# Fitting an antibody to the helices of FAM136A

A helical surface that mixes hydrophobic and polar side chains poses a double problem. A binder must cover the leucines, isoleucines and methionines closely, while leaving the amides and charges among them either a partner or access to water. The target here, protein FAM136A from Bdelloidea, presented such a surface to an antibody Fv. Every structure described was predicted, and every verdict on binding was computed from those structures rather than measured.

Target sequence: MIIVEKMEESQRKLNDHISSMVSSLHKNYLRKIYGDTFNCSYKCTEDESLDPVRFHECVERCSNKITRAEELMRHEMEQVQDRLLRCIRSCEDKAKDNSDKDKMRMQSGFETCVVGCANEILQLLPKVEAKLSDQLKNKSW

Starting Fv: VH: QVQLVQSGAEVKKPGASVKVSCKASGYVLNFFGMHWVRQAPGQGLEWMGYISSGFYITKYNEKFRGKATMTSDTSASTAYMELSSLRSDDTAVYYCARQDFFSNGFAYWGQGTTVTVSS VL: DIVMTQSPSTLSASVGDRVTITCKASQDIDDELAWYQQKPGKAPKLLISDADSLESGVPSRFSGSGSGTEFTLTISSLQPDDFATYFCQQYDKYPYTFGQGTKLEIK

This is the structural model for those sequences.
Amino acid sequence: MIIVEKMEESQRKLNDHISSMVSSLHKNYLRKIYGDTFNCSYKCTEDESLDPVRFHECVERCSNKITRAEELMRHEMEQVQDRLLRCIRSCEDKAKDNSDKDKMRMQSGFETCVVGCANEILQLLPKVEAKLSDQLKNKSW
Amino acid sequence: QVQLVQSGAEVKKPGASVKVSCKASGYVLNFFGMHWVRQAPGQGLEWMGYISSGFYITKYNEKFRGKATMTSDTSASTAYMELSSLRSDDTAVYYCARQDFFSNGFAYWGQGTTVTVSS
Amino acid sequence: DIVMTQSPSTLSASVGDRVTITCKASQDIDDELAWYQQKPGKAPKLLISDADSLESGVPSRFSGSGSGTEFTLTISSLQPDDFATYFCQQYDKYPYTFGQGTKLEIK
Repeated sequence: MIIVEKMEESQRKLNDHISSMVSSLHKNYLRKIYGDTFNCSYKCTEDESLDPVRFHECVERCSNKITRAEELMRHEMEQVQDRLLRCIRSCEDKAKDNSDKDKMRMQSGFETCVVGCANEILQLLPKVEAKLSDQLKNKSW
Repeated sequence: QVQLVQSGAEVKKPGASVKVSCKASGYVLNFFGMHWVRQAPGQGLEWMGYISSGFYITKYNEKFRGKATMTSDTSASTAYMELSSLRSDDTAVYYCARQDFFSNGFAYWGQGTTVTVSS
Repeated sequence: DIVMTQSPSTLSASVGDRVTITCKASQDIDDELAWYQQKPGKAPKLLISDADSLESGVPSRFSGSGSGTEFTLTISSLQPDDFATYFCQQYDKYPYTFGQGTKLEIK
């Protein structure tokens, strides 16, 4: 019961921090990139020399920057989740290495280890945000 | 104790859309996210995609990109899958599924939602 | 996509028999393979994960083996409750893929 509550609290803290990080990156970088993309696309509509095929190509080119930015964000979040899951798998391995027949003690040890994994990821998030900020800033757009 | 409860069966006409829900009850951790799997009549199982809202991850099987849209409401412990522009070959049972701490496979399955698309 | 191929597609057997179902992956998936049992009108039920790890509550007559590209599910002494369709599934790489299924029928 108490261990279950600690896991839920750790998950909530991690999710809240990720949400805050994503909101910050969106506000500071992605909204401007979207603005640039929409302005570029709007200029495609003003070019009366474009036939429908070339118009479509014009609009597609405008979207390359935001597409790459979104892919970068998603890739980094996949890496964070993968790291969390690998840590949890290591917790499972440690639980198996205890040839203890006390299933309650093995379960409690595993759950405590999982909480530790979530806290490690929480501590990593400022570095992830810094890396994403640098990448979004330094990309040739 | 963990249960995944899906919304009820749907009968739709071609061109319509449908939104299937999957509510987790009991003790739920969302570190692992939610998977969606379909099974057409008399056919095998097909993985459709995965959503983890806590990590801002949505992963689609490319076969269903544009057809399926997965969302979730973390506060309600509910995942959603919407199918658009329905065709008769979208007729299937749609399952939500989730991993557990000790199992790398799908330890928890919803009961399935039958979607029938007919004119 | 990693193609998972099961054999046989249909297997007829009697209670008490030892049966073996094979699953082949189109590329090396290490041990990232699960086995499921599905009865008509029901969701699949996880039997085995990581190729050989028996899920809690699954009878010990079920066992799995294999690594790399070839995997087997064995039922050592078939019971009436075991007549169902069996699927393998890889979770090594996206998209996750299932075998086409093996229907185990009473002889």

Binder residues are labelled VH or VL and numbered sequentially along each chain, without an antibody numbering scheme.

At the start, VH carried the interface. CDR-H1 reached from target V4, M7 and Q11 across to L84 and L85. CDR-H2 lay against target I18 to V22 and M77 to L84, while CDR-H3 touched target M7 and F110. Each step mutated the parent sequence, meaning the best design so far, and was compared with it.

## 1. VH F31V

The first mutation shrank VH F31, which rested against target Q11 and L84 and made backbone hydrogen bonds to target Q11 and Q81. The variant ranked about the same, and the parent sequence was kept.

Valine touched target L84 and L85 and retained the bond to Q81. Hydrogen bonds to target Q11 were lost, as were the links from VH S52 to target Q81 and VH K59 to target E78, but the VH F101 backbone gained a bond to target R89. These changes may have roughly cancelled.

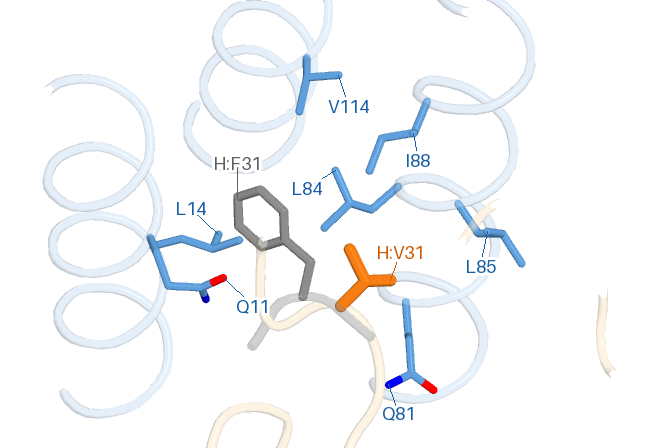
VH F31V near target Q11, Q81, L84 and L85, with the old side chain in gray, the new one in orange and target residues in blue. In every panel, a dashed line is a polar contact in that particular model; the description keeps to bonds found in a majority of the models.

## 2. VH I57V

VH I57, in CDR-H2, sat against target M77, E78 and Q81. Valine kept its branched shape but removed a methylene group. The predicted effect was strongly negative.

The model could no longer place the Fv reliably, so there were no new contacts to interpret. Isoleucine's extra reach probably mattered for close packing against this helix.

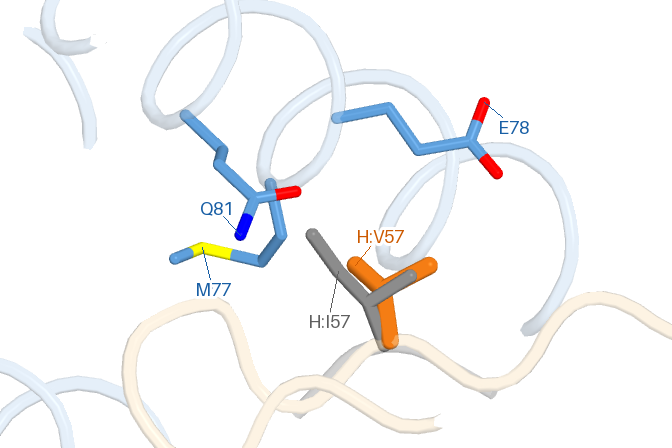
VH I57V overlaid on the parent pose, beside target M77, E78 and Q81.

## 3. VH Y27L/G54Y

This step replaced the ring of VH Y27, which touched target V4, and added a ring at VH G54, which only grazed target N15 and I18. The pair ranked far worse.

No dependable binding arrangement emerged. Tyrosine may have been too bulky at VH 54, or the ring at VH 27 may have been needed; the paired mutations left both possibilities open.

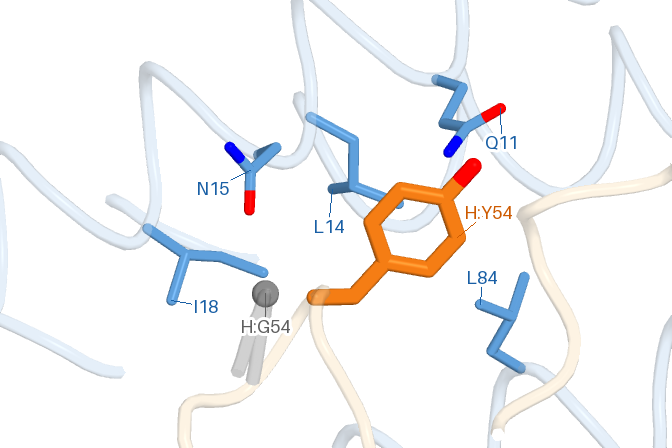
VH G54Y with target Q11, L14, N15, I18 and L84.

## 4. VH Q99I

Isoleucine replaced VH Q99, a CDR-H3 residue with no consistent target contact. The modelled interface was essentially unchanged in quality, and the mutation was not adopted.

Isoleucine found no steady partner either. Added hydrophobicity presumably offered little where it did not meet the target.

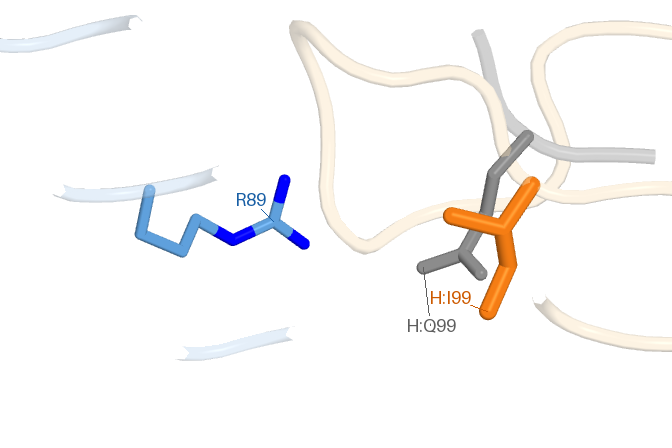
VH Q99I shown with target R89.

## 5. VH N30R/F32Y

VH N30 hydrogen-bonded to target Q11 and N15, and VH F32 leaned on target L85. With arginine and tyrosine in their places, the Fv was much less likely to bind, by the model.

Its position on the target became uncertain. A long, charged arginine may have been unable to reproduce the short amide's bonds, and the added hydroxyl could also have contributed.

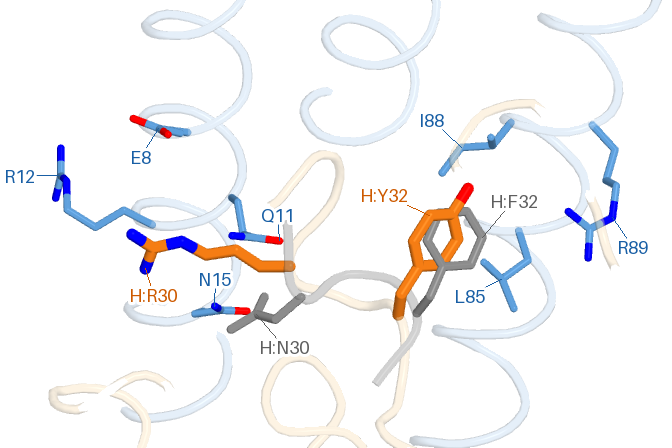
VH N30R/F32Y superimposed on the parent pose, with target Q11, N15, L85 and I88.

## 6. VH I57V/N104H

VH I57, the neighbour of target M77, E78 and Q81, was shortened again, while histidine replaced VH N104, which lightly brushed target R89. The modelled interface deteriorated, leaving the starting design as the parent sequence.

The Fv adopted a different pose. VH V57 now met target E70, and VH H104 hydrogen-bonded to target Q81 and D82 while touching L85. Since valine alone had given no reliable pose, histidine may have supported this alternative arrangement.

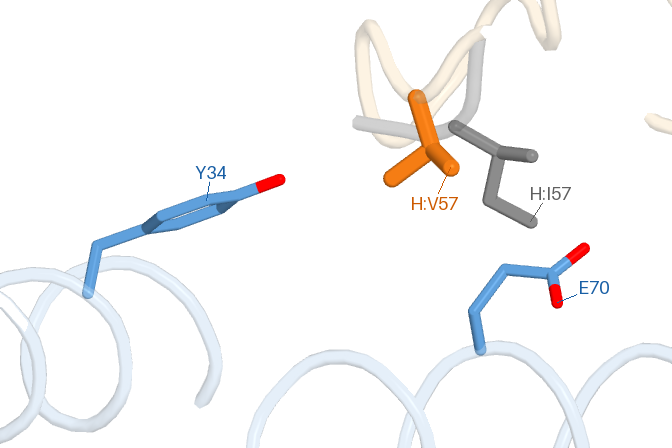
VH I57V near target Y34 and E70, with the parent binder laid onto the variant's pose.

## 7. VH S52T/Y56L

Both mutations fell in CDR-H2. VH S52 hydrogen-bonded to target Q81, while VH Y56 covered target I18, S19 and V22 and hydrogen-bonded to S19. Together, the substitutions had a large negative predicted effect.

The complex could not be modelled with confidence. Leucine lacked tyrosine's flat ring and hydroxyl, a plausible cause, although crowding by threonine's extra methyl could not be excluded.

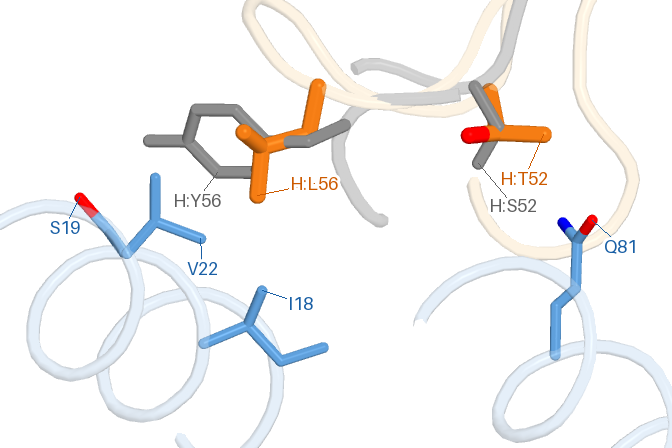
VH S52T/Y56L placed on the parent pose, alongside target I18, S19, V22 and Q81.

## 8. VH N30T/Y50L

Here the mutations altered the partners of target amides: VH N30 bonded to target Q11 and N15, and VH Y50 to target Q81. The variant ranked far below the parent sequence.

There was no trustworthy pose to inspect. Leucine's side chain could not hydrogen-bond and threonine's had a shorter reach than asparagine's, so lost polar pairing at either position was a reasonable explanation.

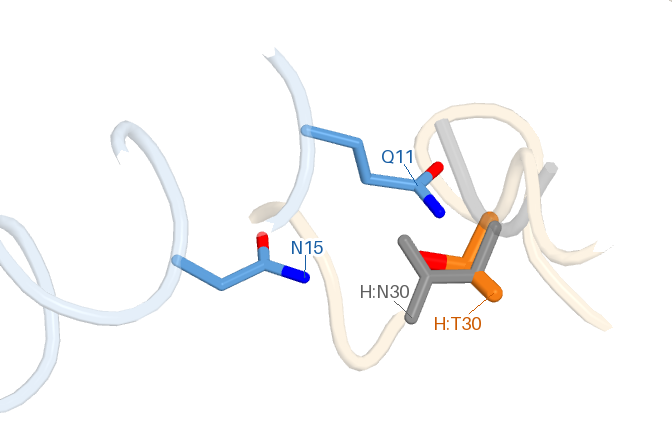
VH N30T overlaid on the parent pose, next to target Q11 and N15.

## 9. VH Y56I

VH Y56, which spanned target I18, S19 and V22, was now mutated alone. With isoleucine there, the modelled interface deteriorated sharply.

The Fv had no well-defined placement. Together with step 7, this suggested that hydrophobicity alone was insufficient, and that the site favored tyrosine's broad ring, its bond to target S19, or both.

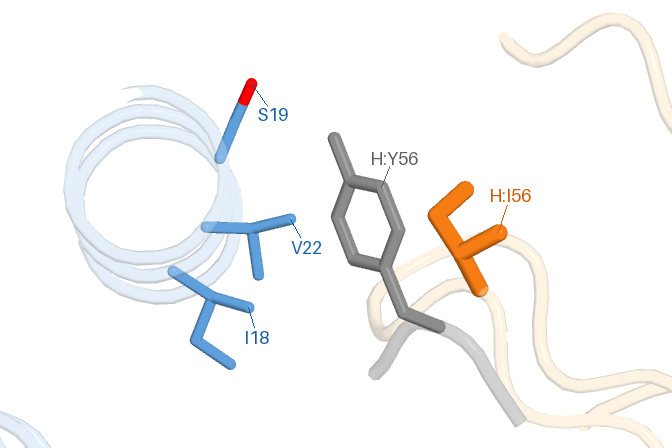
VH Y56I superimposed on the parent pose, with target I18, S19 and V22.

## 10. VH F32K

Lysine replaced the VH F32 ring that lay on target L85. The model made this variant far less likely to bind, and the starting design remained the parent sequence.

No convincing pose was found. The mutation probably gave up nonpolar packing while bringing a charge close to a leucine, where shedding water would be costly.

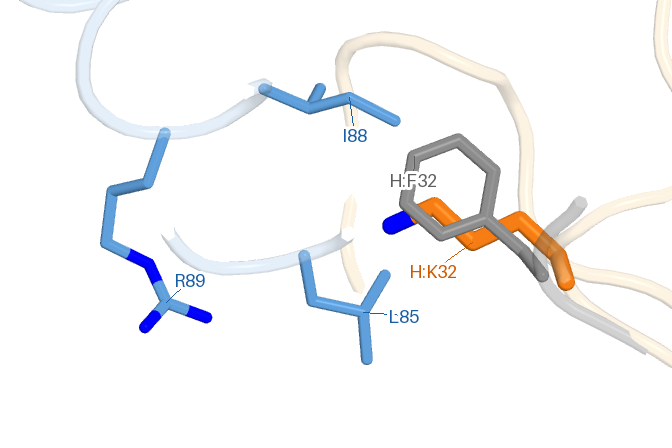
VH F32K with target L85, I88 and R89.

## 11. VH G54L/VL S53D

Leucine replaced VH G54, which skimmed target N15 and I18, and aspartate replaced VL S53, a CDR-L2 residue without a steady partner. The predicted effect was positive, and this variant became the parent sequence.

VH L54 nestled against target L14, N15 and I18, whereas VL D53 only just reached target K96 and K101. VH F101 gained contact with target V114, and VH F102 with target A95, although some hydrogen bonds to target Q11 and Q81 disappeared. Leucine probably filled space that glycine had left empty, perhaps fitting where the larger tyrosine of step 3 could not. Neither mutation was tested alone, however, so the credit could not be assigned.

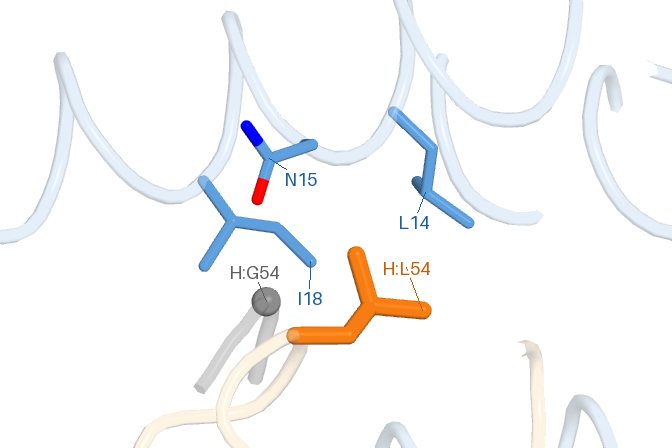
VH G54L beside target L14, N15 and I18.

## 12. VH F32Y

One mutation from step 5 returned on its own, adding a hydroxyl to VH F32 next to target L85. It ranked worse and was dropped.

Tyrosine still touched target L85. Elsewhere, VL D50 gained a salt bridge to target R89, while VH F102 lost contact with target A95. These contacts did not clearly explain the result, but the lysine and tyrosine variants both suggested a preference for a wholly nonpolar side chain.

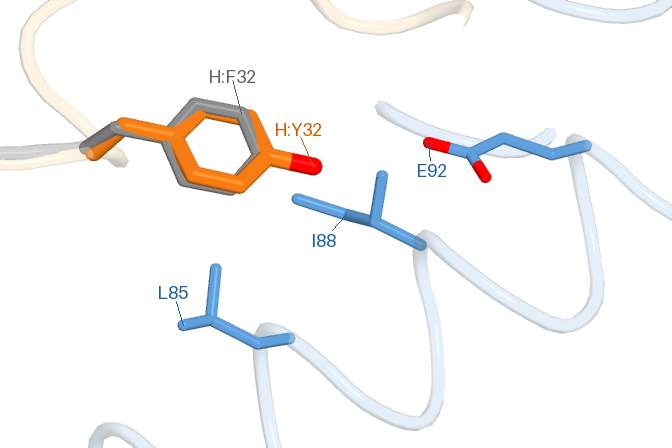
VH F32Y near target L85, I88 and E92.

## 13. VL D53Y

The recently introduced VL D53, in marginal contact with target K96 and K101, became tyrosine. The modelled interface improved, and the mutation was carried forward.

The ring settled against target K96, and the VH F102 backbone gained a hydrogen bond to target E92. Aspartate might have seemed the natural partner for lysine, but exposed charges are screened by water, and lysine also has a long hydrocarbon stem. Packing along that stem may have been worth more than a loose charge attraction.

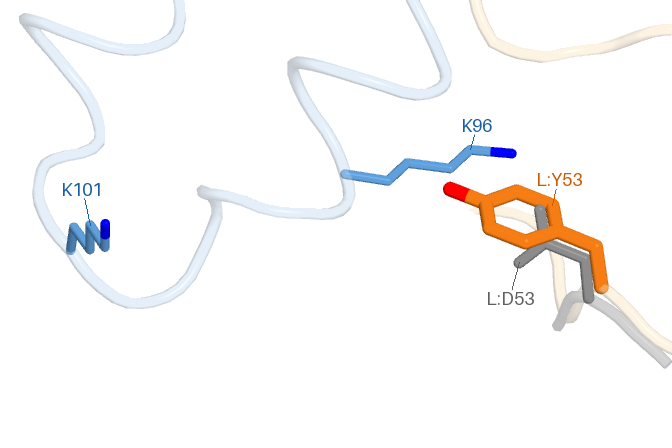
VL D53Y with target K96 and K101.

## 14. VH I57V

The mutation from step 2 was repeated in the updated parent sequence, where VH I57 still contacted target M77, E78 and Q81. Once more, the variant ranked far worse and was discarded.

The model again failed to settle on a pose. Gains elsewhere had apparently not relaxed the need for isoleucine's fit.

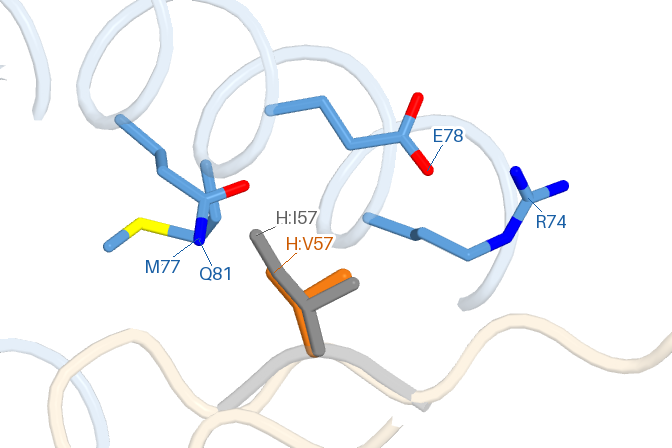
VH I57V laid onto the parent pose, with target R74, M77, E78 and Q81.

## 15. VH L29N/N104H

Asparagine replaced VH L29, which lay against target M7, E8 and Q11, and histidine replaced VH N104, which scarcely reached target R89 and E92. By the model, this pair was more likely to bind, and both mutations were kept.

VH N29 made only faint contact with target Q11, but VH H104 both pressed against and hydrogen-bonded to target R89 and E92. New hydrogen bonds also joined VH Y27 to target Q11 and VH S103 to target R105, and VL E55 met target K101. Histidine can donate and accept hydrogen bonds, which plausibly suited these oppositely charged neighbours. Its contribution was not isolated, though, and in step 6 it had appeared in a variant that ranked worse.

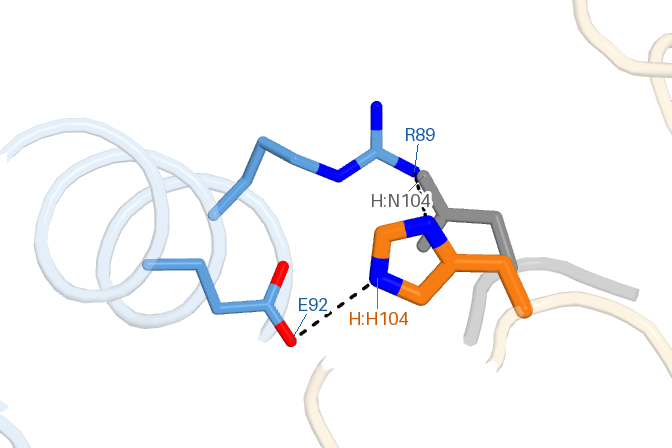
VH N104H beside target R89 and E92.

## The resulting design

The best design came from step 15 and carried VH L29N/G54L/N104H with VL S53Y. It ranked far better than the start, and its interface was predicted with confidence.

Final Fv: VH: QVQLVQSGAEVKKPGASVKVSCKASGYVNNFFGMHWVRQAPGQGLEWMGYISSLFYITKYNEKFRGKATMTSDTSASTAYMELSSLRSDDTAVYYCARQDFFSHGFAYWGQGTTVTVSS VL: DIVMTQSPSTLSASVGDRVTITCKASQDIDDELAWYQQKPGKAPKLLISDADYLESGVPSRFSGSGSGTEFTLTISSLQPDDFATYFCQQYDKYPYTFGQGTKLEIK

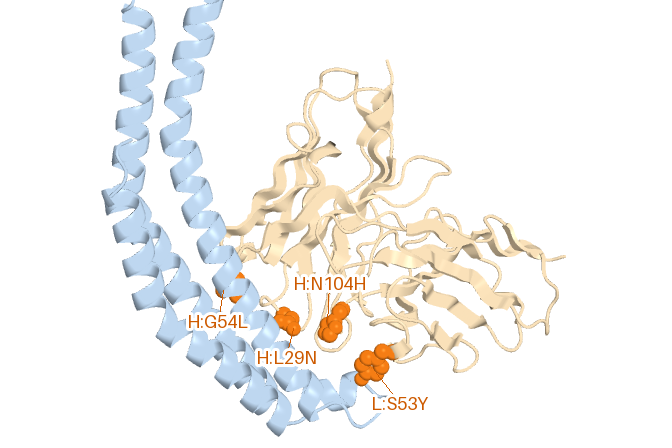
The whole final complex, with the target in pale blue, the binder in pale orange and side chains that differ from the start as orange spheres.

## What this target wants from a binder

The predictions favored a closely fitted, largely hydrophobic CDR-H2. Single mutations gave the clearest support to isoleucine at VH 57, against target M77, E78 and Q81, and tyrosine at VH 56, over target I18, S19 and V22. In CDR-H1, they supported phenylalanine at VH 32, beside target L85. Leucine at VH 54 and histidine at VH 104 added contacts, although each was tested only alongside another mutation.

The rings of VH F55, F101 and F102 packed broadly in the final model but were never varied. Around them, the favored design paired VH Y27 and N30 with target Q11, and VH Y50 with target Q81. Salt bridges joined VH K59 to target E78, VH D100 to target R105, and VL E55 to target K101. At VL 53, near the target lysines, tyrosine was preferred to aspartate.

The predictions argued against shortening VH I57, making VH Y56 aliphatic or adding polarity at VH F32. Less directly, they discouraged replacing VH N30 or putting tyrosine at VH 54. They left more latitude at VH 29, 31 and 99.